The target was a HeH/LEM domain-containing protein from Bacillus, possibly a single domain of it, and the binder was a helical minibinder of 92 residues.

Target sequence: MKITNGSKTIDVTEKAYRVVYAPFGFKRVEDTGEAVQEAAVPVDLFDMTKEQLNKVNKSDIIAFLEQQGFEFDSSAKKEDLIKVVLGEE

Starting binder sequence: SLKEMRRKVMRELFKMARDFRMQLIDVVLSGATLKQYLKAKERFKREAVERVKKIAEKYNLSKKEEEKLIKKMVKYVDEIFEIGMPSYLRNQ

Here is the predicted structure of the unmutated complex.
């Protein structure tokens, strides 16, 4: 797939985009060469409080942790996943 | 407390992981050849070792804990270079 940061366009896999490039402002490019605005850009959850994290969907917390590349239990309860983000466990 | 210290260590590791992803992107955008890309990977692995040693010293971690974190971060560098490799390097 083609992605751009506004200056350069490169071709990467979807996994590469999600894990590596998207957090740094890269956007998908349609085959027409036009950048597509992403409605849900991954947020740096490290800056969130526990209360803010409780409002985040469990699936988005899992995606964030997968993006970090560390092993974790994706079947864990949301409360336990939040503890991983906060560094409590 | 031990819980607070562990939280600080985990945050430093997450920041290091983010820094490596940012640096990988810089390598790609510079137009690196496959040889340069693979050299950068090995350099980042050495840097990961040195940064973990500094974290271990800062937080007084045991040698066993230090070695675990080194293995984790070295593996992480290998994984992001494999996952994040752009198409132009895969055909070399």
């Amino acid at each position: 797939m083609k992605i751009t940061n506004g200056s350069k366009t490169i071709d990467v896999t979807e996994k590469a985009y999600r894990v590596v490039y998207a957090p740094f402002g890269f956007k998908r490019v349609e085959d027409t060469g036009e950048a597509v605005q992403e409605a849900a850009v991954p947020v740096d959850l490290f800056d969130m409080t526990k209360e803010q994290l409780n409002k985040v969907n469990k699936s988005d917390i899992i995606a964030f942790l997968e993006q970090q590349g560390f092993e974790f239990d994706s079947s864990a309860k949301k409360e336990d996943l939040i503890k991983v983000v906060l560094g409590e466990e | 407390s031990l819980k607070e210290m562990r939280r600080k260590v985990m945050r430093e590791l997450f920041k290091m992981a983010r820094d490596f992803r940012m640096q990988l992107i810089d390598v790609v955008l510079s137009g690196a050849t496959l040889k340069q890309y693979l050299k950068a990977k090995e350099r980042f692995k050495r840097e990961a070792v040195e940064r973990v040693k500094k974290i271990a010293e800062k937080y007084n971690l045991s040698k066993k804990e230090e070695e675990k974190l080194i293995k984790k971060m070295v593996k992480y560098v290998d994984e992001i270079f494999e996952i994040g490799m752009p198409s132009y390097l895969r055909n070399q």

The site spanned helices, strands and loops of the target. Its V20, Y21, F24 and F26 formed a hydrophobic patch against the binder's first helix, which also reached target F46 and L86. The binder's third helix lay along target Q68, G69, F70 and E71, and its fourth met a target strand at D11.

All structures and outcomes described here were predicted by computer, and none was checked in an experiment. Each variant made one substitution in the working design, meaning the best design so far, and was compared with it.

Per the model, binding after R to F at position 18 moved neither up nor down. In the first helix, the binder's R18 rested against target F24, and the new ring did likewise. Binder R21 gained a hydrogen bond to the backbone of target V19, but with no net benefit the starting sequence remained the working design.

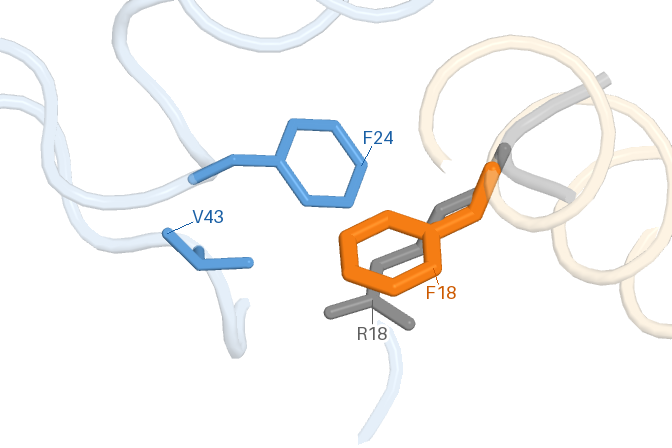
R to F at position 18 beside target F24 and V43, with the old side chain gray, the new one orange and target residues blue. Only one of the repeated predictions is pictured each time, with dashes for its possible hydrogen bonds; the text counts only contacts that most of the models share.

The predicted binding call for Y to S at position 76 was a large gain. The tyrosine, in the third helix, had lain against target Q68 and G69. Serine hydrogen-bonded to the backbone of Q68 and touched target G69 and F70. Elsewhere, binder R7 gained a hydrogen bond to the backbone of target M48, and binder F14 reached target F64 and V85. The smaller side chain probably let the helices settle closer while placing a hydroxyl within reach of the backbone. This variant became the working design.

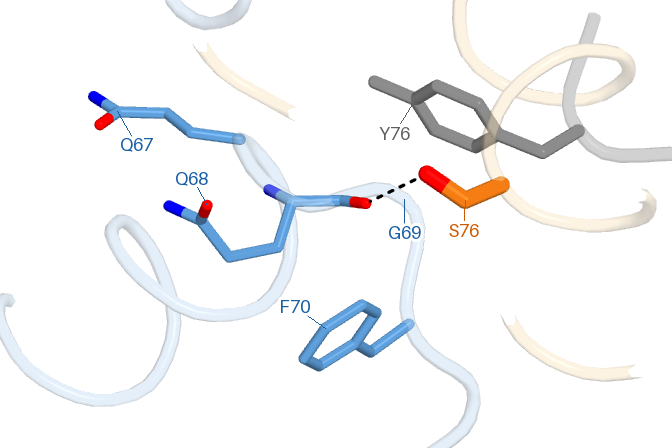
Y to S at position 76, with target Q67, Q68, G69 and F70.

In summary, T to S at position 33 was computed to be a neutral change. Neither residue made a lasting target contact from this binder loop, so the missing methyl group presumably had little to affect. Threonine stayed.

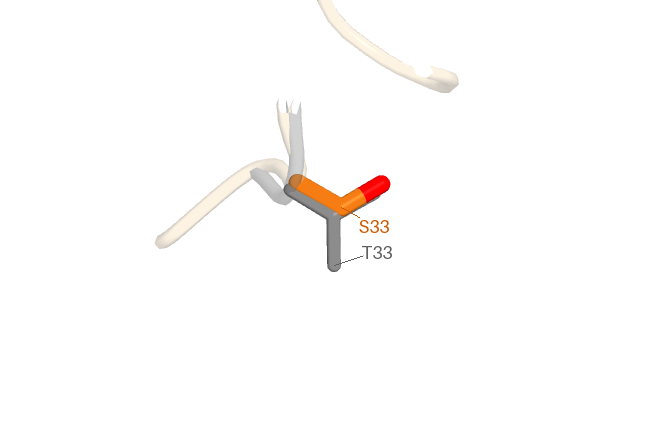
T to S at position 33, with no target residue close enough to draw.

With K to M at position 72, the binder was predicted to hold the target far less firmly. Both side chains lay against target F70 from the third helix, but methionine lacks lysine's positive charge. Target E89 was nearby, so a lost electrostatic attraction was a plausible cause. The working design kept K72.

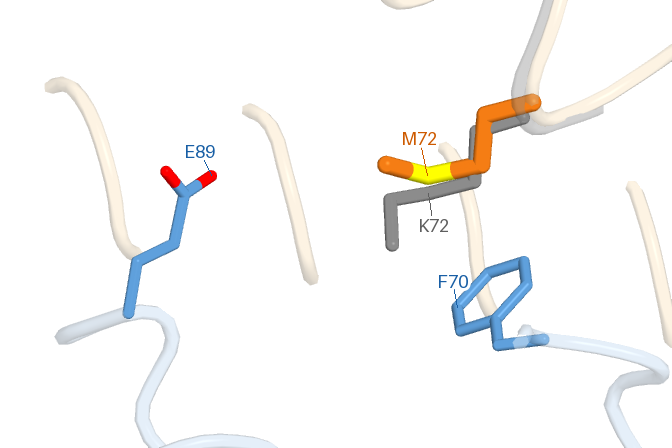
K to M at position 72, near target F70 and E89.

When the binder underwent M to I at position 22, its complex was expected to form about as readily. Isoleucine took over methionine's contact with target F24, suggesting that either a flexible or a branched hydrophobic side chain could serve at this first-helix position. The substitution was not carried forward.

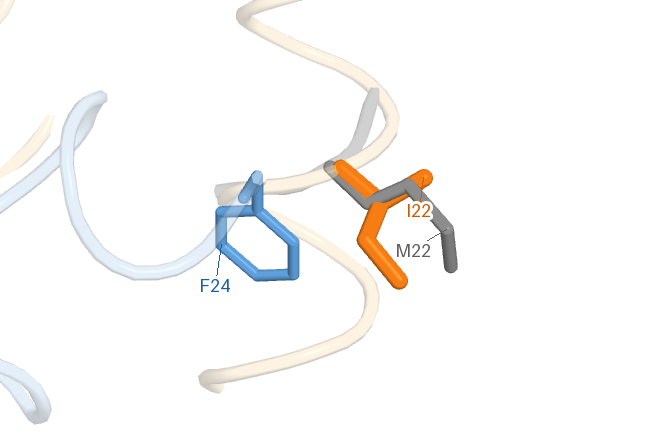
M to I at position 22, next to target F24.

Modelled binding moved downward after K to Y at position 68, and the variant was set aside. Neither residue at this third-helix position steadily touched the target, although binder I80 lost its contact with target G69. The effect may have been indirect, and the contacts did not clearly explain it.

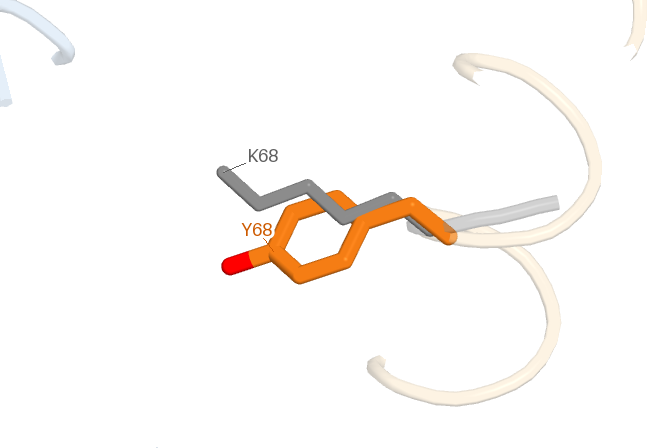
K to Y at position 68, with no target residue in drawing range.

For K to N at position 75, the computed binding call was essentially no change. From the third helix, lysine had formed a salt bridge with target E71, whereas the shorter, uncharged asparagine only grazed target G69 and E71. That salt bridge apparently added little, as is common when water competes for the charges. Lysine was retained.

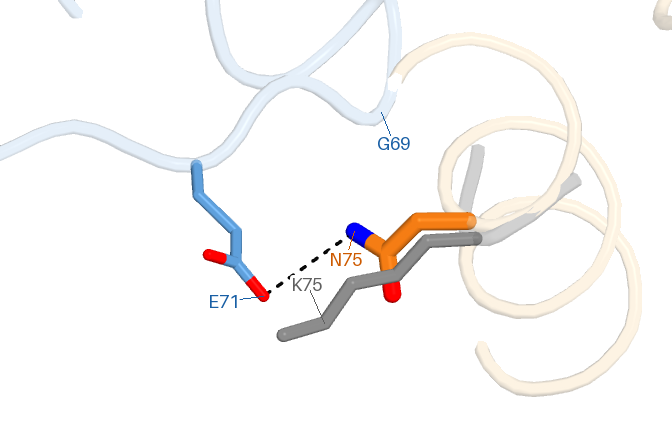
K to N at position 75, with target G69 and E71.

R to Q at position 21 amounted to a large predicted setback. This first-helix arginine had touched target F24 and Q67 and hydrogen-bonded to the backbone of Q67, while glutamine kept only F24. Binder M10 also lost target G87, and binder F14 exchanged target F70 and V85 for D44. Arginine's reach seemed to tie two parts of the site together in a way the shorter amide could not, and it stayed in place.

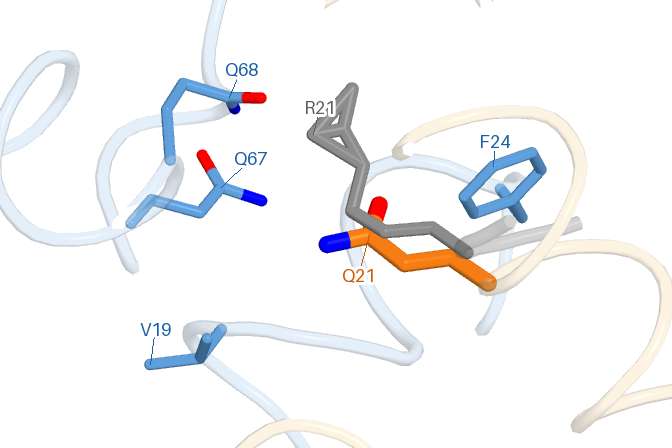
R to Q at position 21, among target V19, F24, Q67 and Q68.

With R to A at position 90, the modelled binder held the target about as firmly. The arginine, in the fourth helix, had only brushed target T13, and alanine made no lasting contact. There was probably little to lose by trimming so peripheral a side chain. The working design was unchanged.

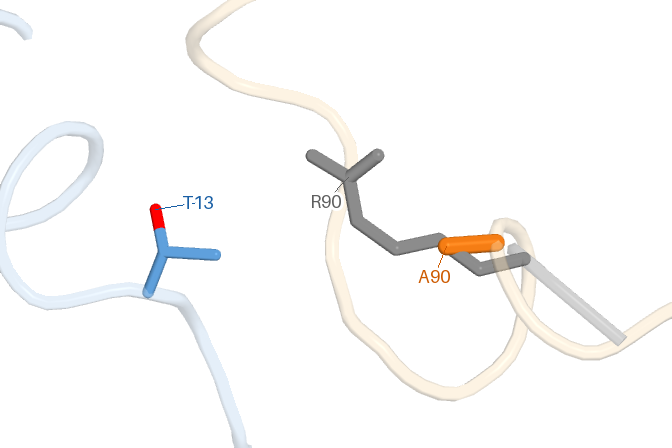
R to A at position 90, near target T13.

After L to P at position 24, the complex was expected to form far less readily. The binder's L24 had only skimmed target V20 and Y21, but it sat within the first helix. Proline cannot donate a backbone hydrogen bond and tends to kink helices, so it may have distorted this one. The variant could not be placed reliably on the target, leaving no new contacts to interpret, and it was dropped.

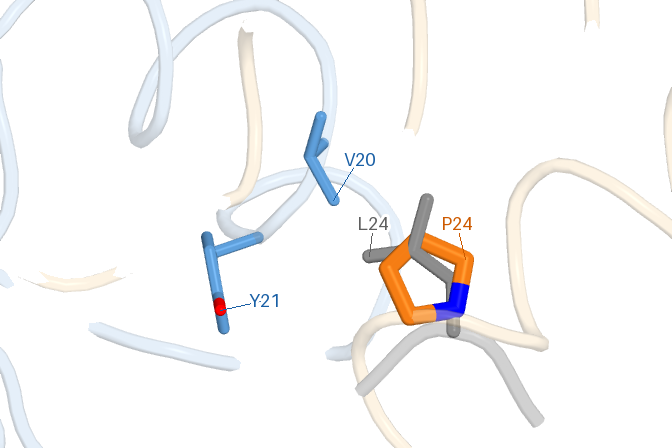
L to P at position 24, with target V20 and Y21.

According to the model, M to H at position 22 moved binding downward. Histidine still touched target F24, as methionine and isoleucine had, so contact alone did not explain the difference. Its more polar, rigid ring may have suited the phenylalanine less well than either hydrophobic chain. The binder kept M22.

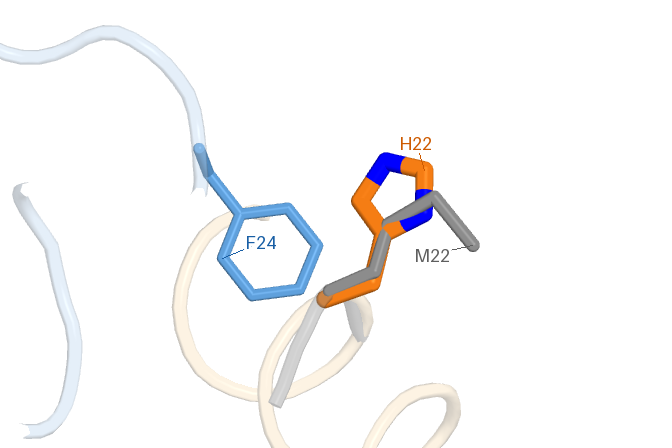
M to H at position 22, beside target F24.

The binding prediction for R to L at position 7 was a large loss. In the first helix, arginine had hydrogen-bonded to the backbone of target M48 and leaned on target L86. Leucine met target V84 and G87 instead, and the binder shifted. Binder R11 traded its salt bridge with target D47 for hydrogen bonds to the target backbone, while binder M10 and F14 lost target G87 and F64, respectively. Arginine, which was retained, probably helped position the helix through a bond that leucine's side chain cannot make.

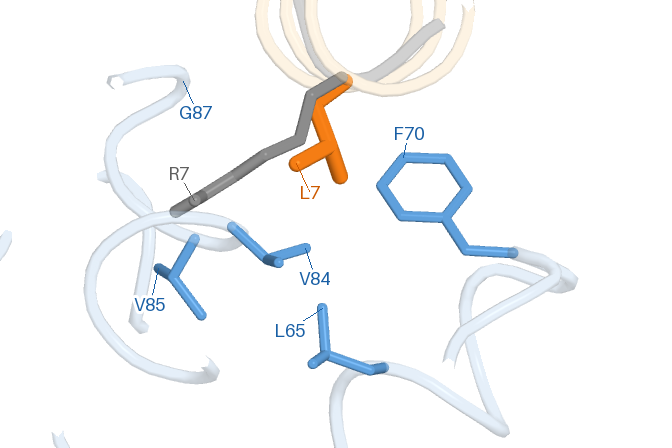
R to L at position 7, with the old binder laid onto the new pose, near target L65, F70, V84, V85 and G87.

R to H at position 11 came out as a neutral change in the model. The salt bridge from this first-helix position to target D47 gave way to packing against target F46, and binder S76 lost touch with target F70. Either the new packing made up for the charge pair or the pair had mattered little. Arginine stayed.

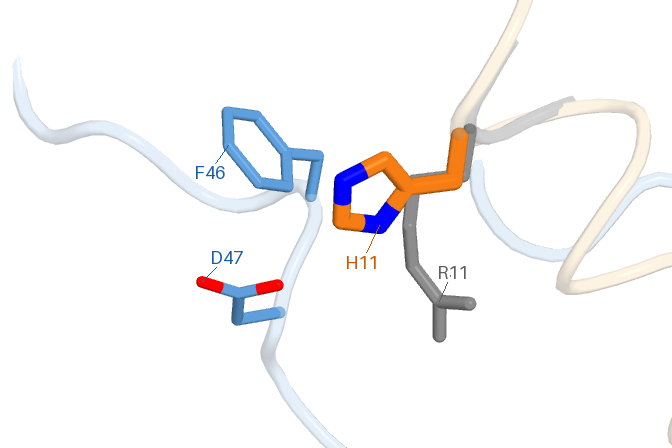
R to H at position 11, with target F46 and D47.

With L to D at position 24, the binder was computed to hold the target much less firmly. Like leucine, aspartate scarcely reached target V20 and Y21. However, binder R7 and S76 lost their hydrogen bonds to the target backbone, and new packing elsewhere did not compensate. Aspartate is charged and, like proline, a poor helix former, so the two results suggested that leucine supported the binder's own structure. The variant was discarded.

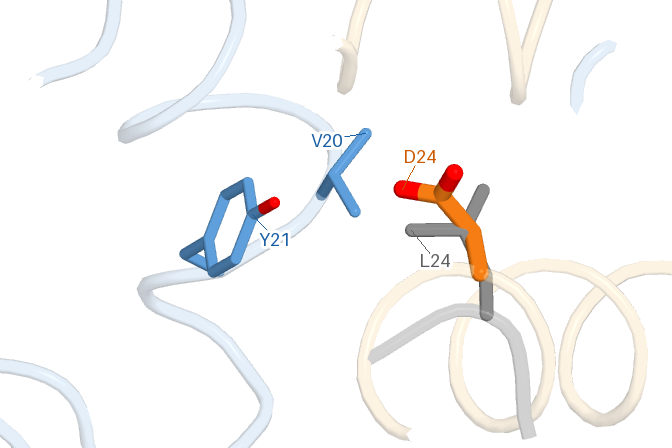
L to D at position 24, near target V20 and Y21.

When the binder underwent L to Q at position 29, the complex was predicted to form about as readily. This first-helix residue kept its backbone hydrogen bond to target K8 and its contact with target F26. Glutamine added a hydrogen bond to target N5 but gave up packing against K8, and binder I80 lost target G69. The exchange appeared to be even, and leucine remained.

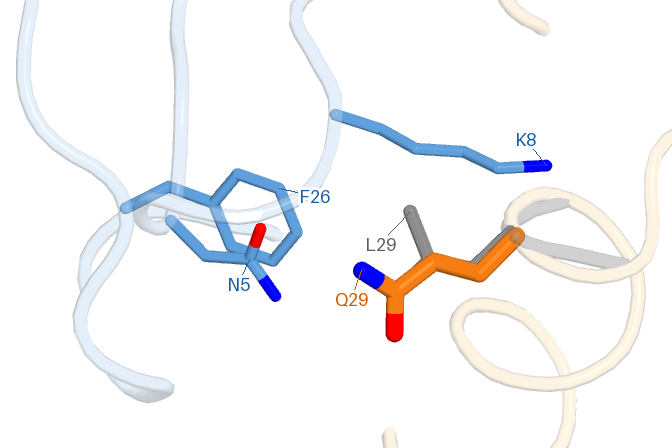
L to Q at position 29, with target N5, K8 and F26.

Per the model, binding after E to N at position 79 moved upward. Glutamate, in the third helix, had simply rested against target G69. Asparagine kept that contact and hydrogen-bonded both to the G69 backbone and to target E71. Replacing a negative charge near E71 with a hydrogen-bond donor likely outweighed the accompanying losses: binder K75's salt bridge to E71, and the packing of binder S76 and I80 against target F70 and G69, respectively. This variant, carrying S76 and N79, became the working design.

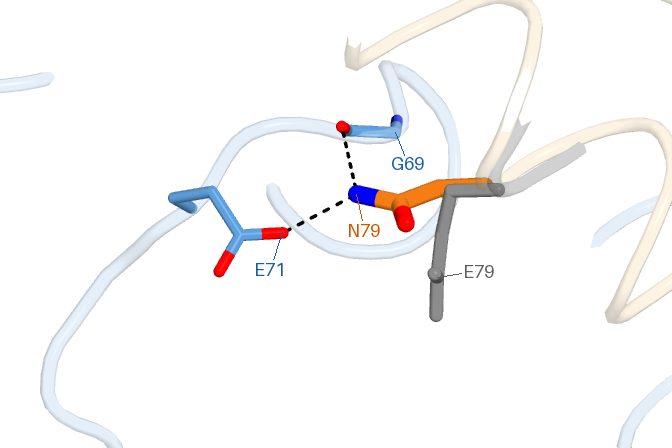
E to N at position 79, beside target G69 and E71.

The modelled binding call for I to Y at position 25 was a loss. From the first helix, isoleucine had nestled among target V20, Y21, F24 and F26, whereas tyrosine touched only the phenylalanines. Binder R18 also lost target F24, although binder R21 and L24 picked up contacts. The long, flat ring probably fitted this patch less well than the compact isoleucine, which was kept.

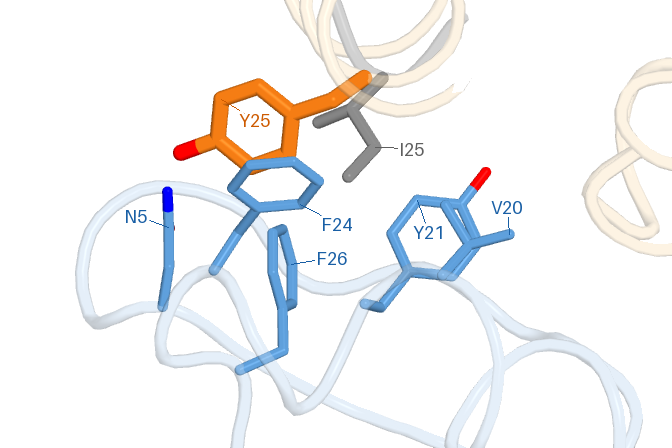
I to Y at position 25, among target N5, V20, Y21, F24 and F26.

In summary, K to S at position 75 was predicted to be neutral. Lysine by then touched target E71 without a salt bridge, and serine made only glancing contact with target G69 and E71. As with asparagine earlier, the position seemed to need neither length nor charge. The working design stayed as it was.

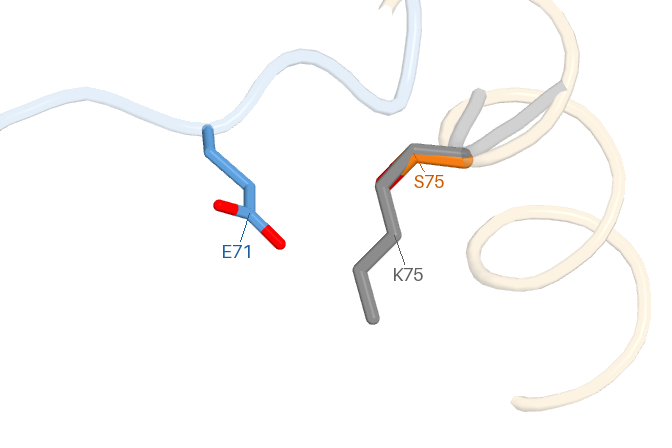
K to S at position 75, next to target E71.

With I to Q at position 80, the binder held the target less firmly in the model. The third-helix isoleucine had packed against target Q68, while glutamine only brushed target V20, Q67, Q68 and G69. A flexible polar chain probably filled this space less well, and it gained no hydrogen bond to the target in return. Isoleucine was retained.

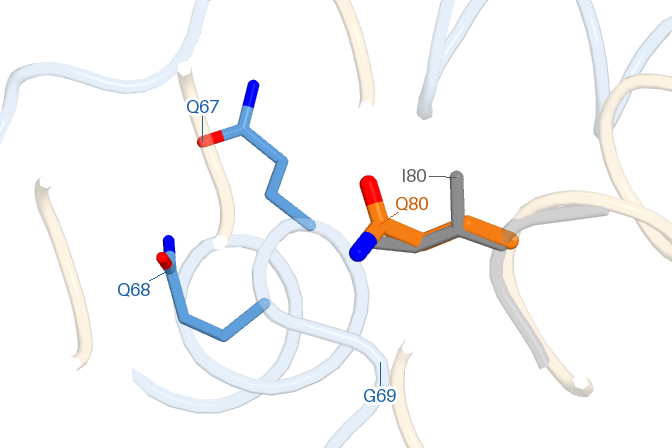
I to Q at position 80, with target Q67, Q68 and G69.

The best design overall carried Y to S at position 76 and E to N at position 79. It was predicted to bind far better than the starting design, and its interface was modelled with confidence.

Final binder sequence: SLKEMRRKVMRELFKMARDFRMQLIDVVLSGATLKQYLKAKERFKREAVERVKKIAEKYNLSKKEEEKLIKKMVKSVDNIFEIGMPSYLRNQ

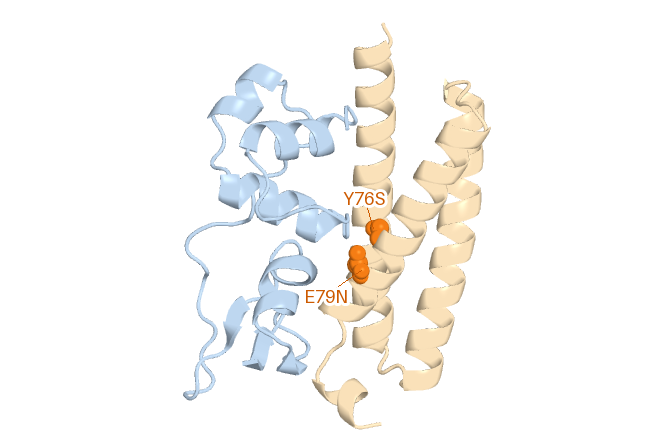
The final complex, with the target pale blue, the binder pale orange and the substituted side chains at positions 76 and 79 as orange spheres.

Against this target, the predictions favored short polar side chains facing the stretch from Q68 to E71: serine at binder position 76 and asparagine at 79, both bonding to the target backbone. They favored long, positively charged residues at binder positions 7, 21 and 72. The arginines at 7 and 21 reached the backbone of target M48 and Q67, and K72 formed a salt bridge with target E89 in the final complex.

For packing, the predictions favored isoleucine at binder position 25 on the aromatic patch, methionine or isoleucine at 22, isoleucine at 80 and the helix-friendly leucine at 24. Binder F14, G84 and S87 also contributed contacts but were never varied. Binder positions 11, 18, 29, 33, 75 and 90 tolerated the substitutions tried. The predictions argued against tyrosine at 25, 68 or 76, proline or aspartate at 24, histidine at 22, glutamate at 79, glutamine at 80, and the uncharged replacements tried at 7, 21 and 72.